The target was a putative pre-16S rRNA nuclease from Clostridia.

Target sequence: MRILGLDIGDKRIGLAVSDELGMTAQGSGTLERTNELQLDLQKLIAIIQEKGITKLVVGLPKNMNGTLGMQAQKVQDFVACLTEQCPVEVVYWDERLTTVAAHRALLEGDTSRRKRKKVVDQIAAVMILQAYLDSIK

Starting nanobody, numbered sequentially along the chain: QVQLQESGGGLVQAGGSLRLSCAASGYISSLYLMGWYRQAPGKEREFVAAITWGGSASYADSVKGRFTISRDNAKNTVYLQMNSLKPEDTAVYYCAAIHIFSNEYNYWGQGTQVTVSS

Here is the predicted structure of the unmutated complex.
Amino acid sequence: MRILGLDIGDKRIGLAVSDELGMTAQGSGTLERTNELQLDLQKLIAIIQEKGITKLVVGLPKNMNGTLGMQAQKVQDFVACLTEQCPVEVVYWDERLTTVAAHRALLEGDTSRRKRKKVVDQIAAVMILQAYLDSIK
Amino acid sequence: QVQLQESGGGLVQAGGSLRLSCAASGYISSLYLMGWYRQAPGKEREFVAAITWGGSASYADSVKGRFTISRDNAKNTVYLQMNSLKPEDTAVYYCAAIHIFSNEYNYWGQGTQVTVSS
Repeated sequence: MRILGLDIGDKRIGLAVSDELGMTAQGSGTLERTNELQLDLQKLIAIIQEKGITKLVVGLPKNMNGTLGMQAQKVQDFVACLTEQCPVEVVYWDERLTTVAAHRALLEGDTSRRKRKKVVDQIAAVMILQAYLDSIK
Repeated sequence: QVQLQESGGGLVQAGGSLRLSCAASGYISSLYLMGWYRQAPGKEREFVAAITWGGSASYADSVKGRFTISRDNAKNTVYLQMNSLKPEDTAVYYCAAIHIFSNEYNYWGQGTQVTVSS
């Protein structure tokens, strides 16, 4: 039984998967979004089913004052549509509790433009999931 | 390497039904969804429906409640049951193997014409 970490963006979704013991997170790819929400959801459902995912840990980009902005609302709306079609436990992870933004900035400065976007999204998902896994140990 | 062949298109009156089939030759891994797109004259190709290997399906809003996608994994075949057809459903329908991660690795069939007369 495994846990899936998600970094949900407008163009891409970064993926990370826990080991069977729930100790470490590893990058599991980056999903390119389409202009069709229902297709994006089915691609993610396919991953959930294939990997035997029992829990989602979803990064939630809150404003610095702790309120939900437009991006956080988009993330929540996406996950609501997902769970309507694929019942699975969801935990939201406040991205302010990790160093995701700082690591994104460093990685974007050091990699090629195309490789950078995919690497950044995957690493963000790993950081979100790993922070969650550490919090419950 | 993978070829997709649609069948079942044709002319039908509004309110009628058609069932499209898509037979795949070759192996299609679990990295792919199967689905249908359509393209009307002068318009962009648009998503219609997709189905996972495990049978979970989703639909474009314009066809929900009227169209049903299904698959027979033993026959390597995907179906689109189209009910309550409208003239605006007139299009070339393409079977697709849709890559889960990248939008650039899809496979397409040759298309089958569906014409709905009023």

All structures and binding outcomes here were computed, not measured.

With A57P+S102N engineered into the binder, the target was predicted to find it a far looser partner. Binder A57, in CDR2, had only grazed target Q42 and Q85, and S102, in CDR3, had grazed target E32. The variant had no reliable bound structure. Proline restricts the backbone and may have distorted CDR2, though the swaps were not separated.

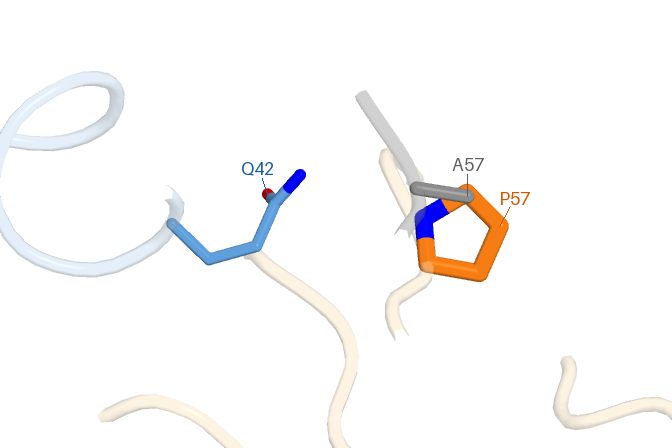
A57P near target Q42, with the old side chain gray, the new one orange and target residues blue. Dashes in these pictures mark polar contacts in a single prediction; the text goes by what most predictions agree on, which may be fewer bonds.

Judged against the starting design, the T52N+H99N variant's predicted hold was far firmer. In CDR2, N52 kept threonine's contact with target A46 and hydrogen bond to Q49, and added a bond to Q42, plausibly because an amide reaches farther than a hydroxyl. In CDR3, N99 retained a backbone bond to target K43. The pair became the working design.

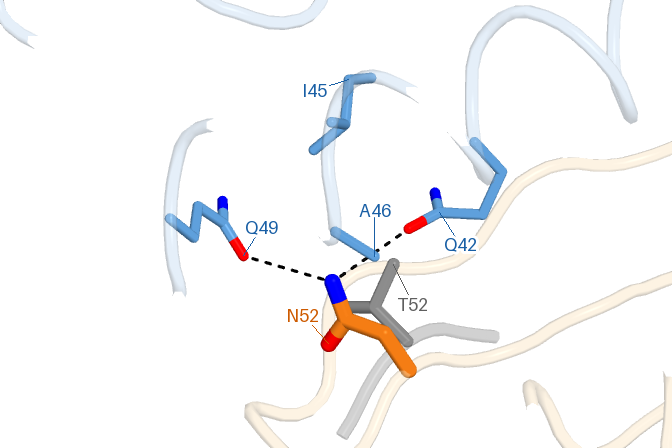
T52N with target Q42, I45, A46 and Q49.

The L33D+F101S variant was predicted to bind far less tightly, with no dependable placement on the target. Binder L33, in CDR1, had rested against target Q42 and K43, while F101, in CDR3, had covered target L15 and I47. Both swaps replaced hydrophobic bulk with small polar groups, probably sacrificing that packing.

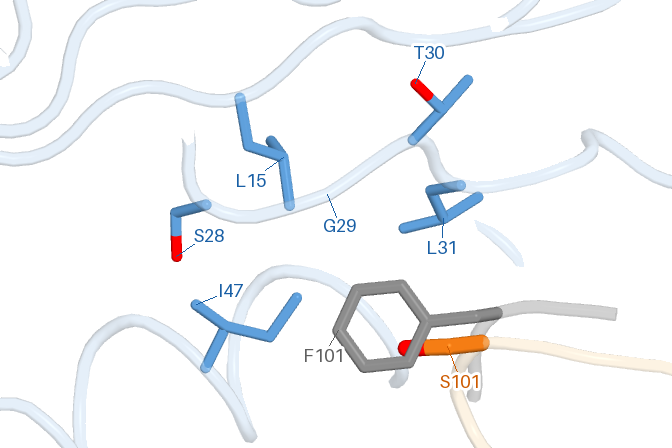
F101S laid onto the earlier pose, with target L15, S28, G29, T30, L31 and I47.

For S29D+G54Y+S102N, the computed verdict was a gain. Where glycine had made no lasting contact, Y54 in CDR2 lay against target Q49 and E50 and hydrogen-bonded to E50. Binder D29 stayed clear of the target, N102 only brushed it, and N99 lost its backbone bond. The ring's added surface was the likeliest explanation, though unproven. All three swaps were carried forward, and tolerance of S102N here cast suspicion on the earlier proline.

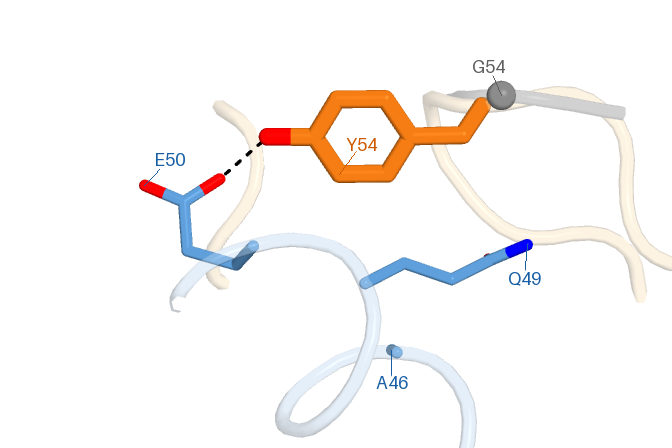
G54Y with target A46, Q49 and E50.

It appeared that L33M+S56Q left predicted affinity far lower. Binder L33 had packed against target Q42 and K43, and S56, in CDR2, had hydrogen-bonded to Q42. Both replacements were longer and more flexible and may have fitted poorly around Q42, but no trustworthy complex emerged to show this.

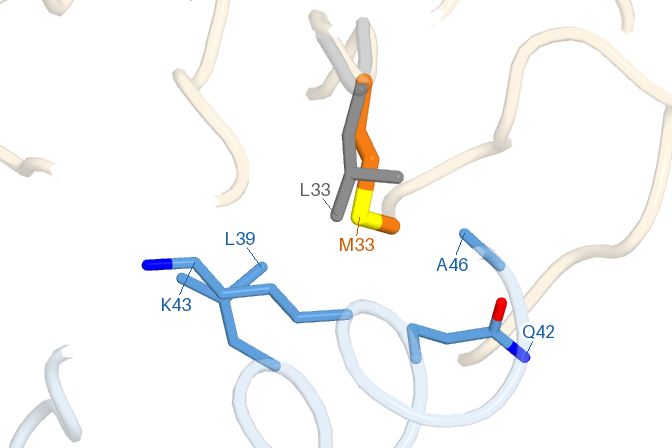
L33M with target L39, Q42, K43 and A46.

The N52T+I100V+E104D variant was a weaker predicted binder than the working design. Restoring threonine removed the bond from binder position 52 to target Q42. In CDR3, V100 still touched target K43 and I47, and D104 preserved the salt bridge to target R114. The lost bond or valine's smaller surface could have been responsible.

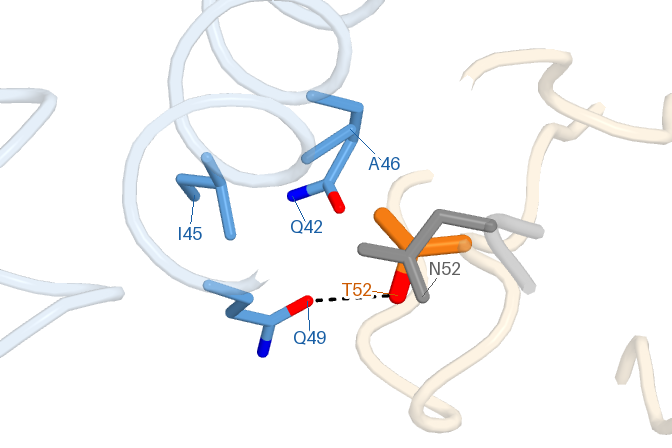
N52T with target Q42, I45, A46 and Q49.

Given N52K+Y54F+F101W, the binder became a far looser partner in the prediction, which settled on no convincing pose. Lysine replaced the compact amide that had bonded to target Q42 and Q49, and phenylalanine lacked the hydroxyl for target E50. Tryptophan may have crowded the space among target L15, G29, T30 and I47.

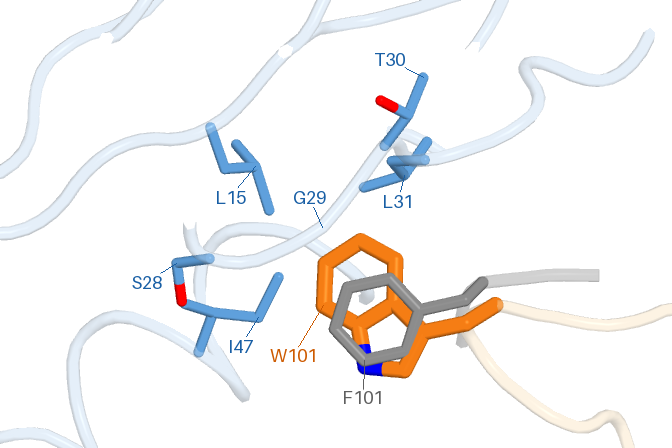
F101W laid onto the earlier pose, with target L15, S28, G29, T30, L31 and I47.

Against the working design, the modelled hold of N52S+Y59D+N103P was looser. Binder S52 kept only the bond to target Q49, while position 59 remained marginal. In CDR3, N103 had bonded to target E32, K43 and the backbone of R33. Proline, with no hydrogen bond donor, kept none of these, and binder F101 also lost its backbone bond to E32. The dismantled network probably mattered.

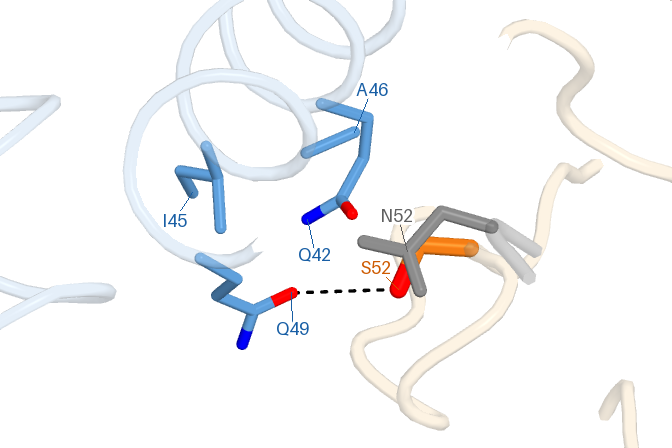
N52S with target Q42, I45, A46 and Q49.

The S56N+S58A+I100V variant was expected to bind less tightly. Binder N56 bonded to target Q49 instead of Q42. Its CDR2 neighbor A58 still packed against target Q38 and Q42 but lacked serine's hydroxyl for bonding to Q42 and Q85. Binder N52 also let go of Q42, while V100 kept the same partners. Losing several bonds to one glutamine was a plausible cause.

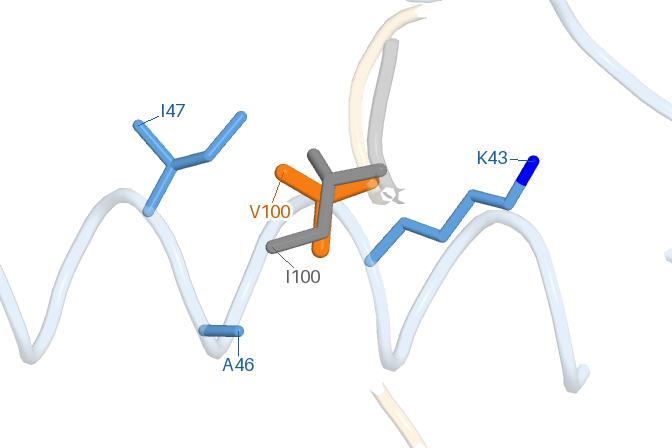
I100V with target K43, A46 and I47.

The computed verdict on L31N+E104D was a gain. Binder position 31, in CDR1, made no persistent contact before or after, and the shorter D104 kept the salt bridge to target R114. Elsewhere, binder F47 and S58 gained contacts with target Q38, and Y54 with A46. However, binder N52 lost its bond to Q42, which was thus apparently dispensable, and F101 lost its L15 contact and E32 bond. These mixed shifts did not clearly explain the result. The variant became the working design.

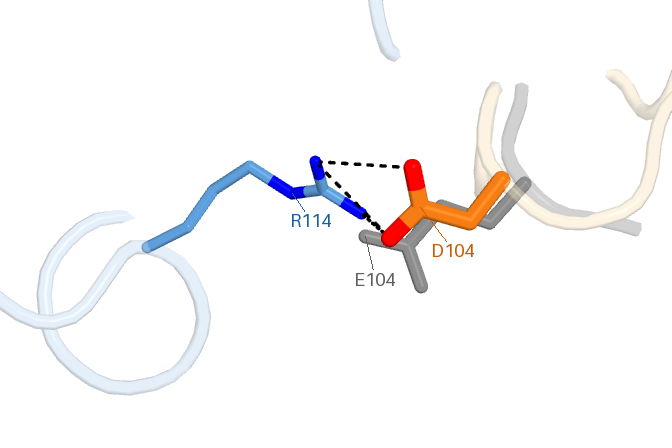
E104D with target R114.

N52T+Y54R+D104E appeared to leave predicted affinity far lower. Binder T52 bonded to target E50 instead of Q49. R54 touched only E50, without forming a salt bridge, whereas tyrosine had spanned A46, Q49 and E50. Binder E104 still paired with target R114, but N99 and I100 lost backbone bonds to target K43 and E32, respectively. A flat ring may have suited this helix better than a flexible, charged chain.

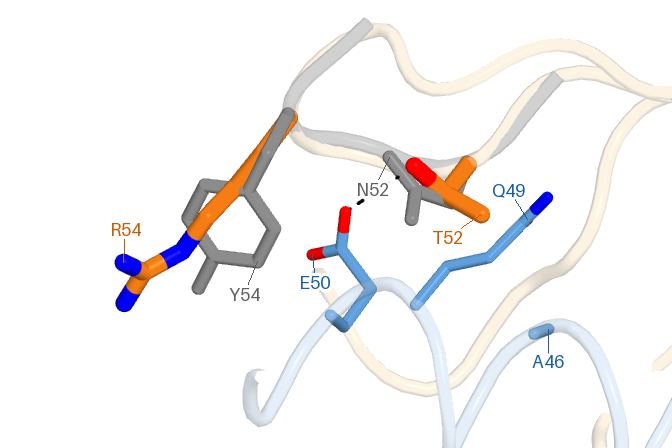
N52T+Y54R with target A46, Q49 and E50, the old binder laid onto the new pose.

The S30M+S58F variant was a far weaker binder by prediction. Position 30, in CDR1, hardly reached target E50 either way. Binder F58 packed against target Q38 and Q42 but could not replace serine's hydrogen bonds to Q38, Q42 and Q85. This glutamine cluster seemed to favor a small polar partner.

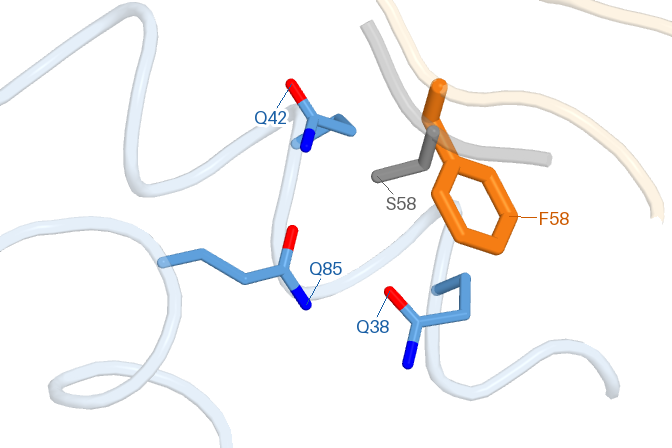
S58F with target Q38, Q42 and Q85.

With S30D+S56G, the target was predicted to find an essentially unchanged partner. Binder D30 sat near the like charge of target E50, and G56 gave up the bond to Q42. Binder N52 regained its own bond to Q42, perhaps compensating. The serine at 56 therefore seemed inessential, but neither swap was kept.

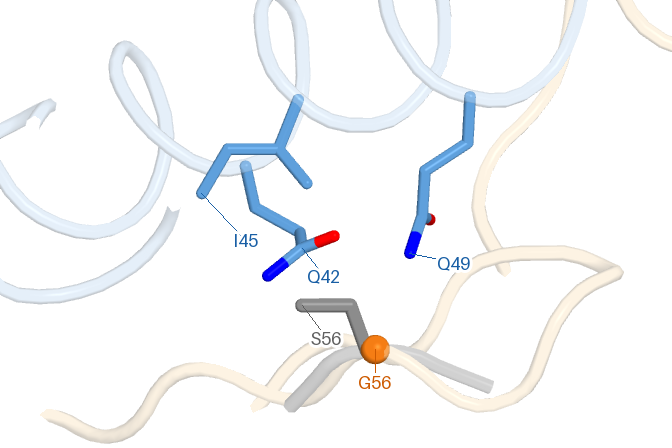
S56G with target Q42, I45 and Q49.

Relative to the working design, the predicted hold of S56N+S58H was far looser. Binder N56 left target Q42 to rest on Q49. H58 touched target I45 and bonded to Q85 but abandoned Q38 and Q42. New contacts, including a salt bridge from binder R45 to target E36, suggested that the larger side chains had shifted the binder without making good the losses.

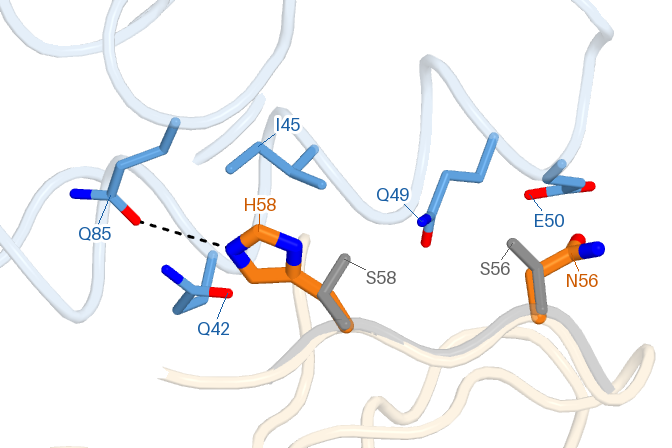
S58H+S56N with target Q42, I45, Q49, E50 and Q85, the old binder laid onto the new pose.

The A57H+N99D+N103G variant was modelled as binding far less tightly. Binder H57 remained peripheral, D99 lost the backbone bond to target K43, and G103 lost all of asparagine's bonds to E32, R33 and K43. Binder I100 and F101 also shed backbone bonds. As with proline, removing N103 may have unsettled CDR3.

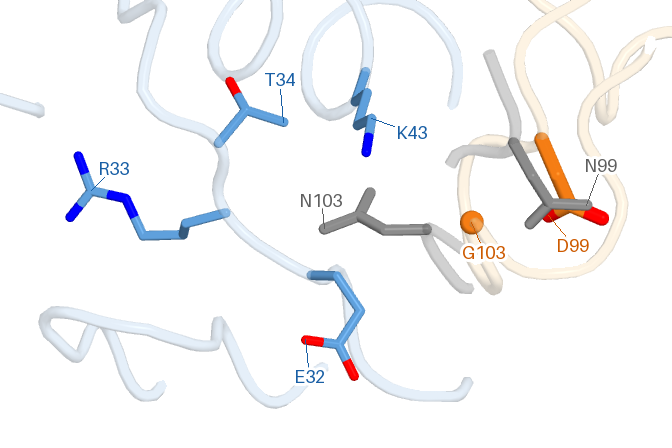
N103G+N99D with target E32, R33, T34 and K43.

For N52Y+S56Y+S58T, the computed verdict was a heavy loss, with no credible docked structure. The original binder residues had supplied hydrogen bonds to target Q38, Q42, Q49 and Q85. Two large rings and an added methyl group probably overcrowded this stretch of CDR2.

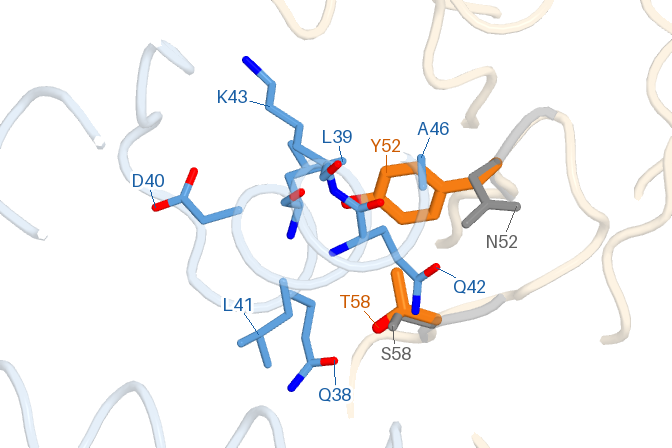
S58T+N52Y laid onto the earlier pose, with target Q38, L39, D40, L41, Q42, K43 and A46.

The best design overall carried S29D+L31N+T52N+G54Y+H99N+S102N+E104D. It had a confidently modelled interface and was predicted to bind far better than the start.

Final sequence: QVQLQESGGGLVQAGGSLRLSCAASGYIDSNYLMGWYRQAPGKEREFVAAINWYGSASYADSVKGRFTISRDNAKNTVYLQMNSLKPEDTAVYYCAAINIFNNDYNYWGQGTQVTVSS

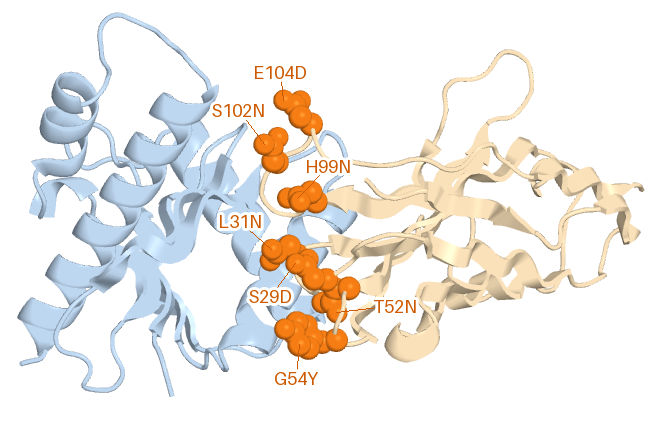
The whole final complex, with the target pale blue, the binder pale orange and the side chains that differ from the start as orange spheres.

Because swaps always came in groups, preferences at single positions remained inferences. Along the target helix from Q38 to E50, the predictions favored compact polar residues in CDR2: asparagine at 52 facing Q49, serine at 58 among Q38, Q42 and Q85, and serine or glycine at 56. They also favored tyrosine at 54 across A46, Q49 and E50. Binder L33, framework F47 and I98 supplied hydrophobic packing against the region of target L39, Q42 and K43.

In CDR3, the predictions favored isoleucine at 100 and phenylalanine at 101 against target I47, and asparagine at 103 to bridge target E32, R33 and K43. Binder N99 held target K43 through its backbone, while N102 and an acidic residue at 104 engaged target R114. The changes to avoid, as far as the predictions showed, were added bulk at binder positions 52, 56 and 58, loss of the hydroxyl at 58, replacement of L33, Y54, F101 or N103, and proline at 57.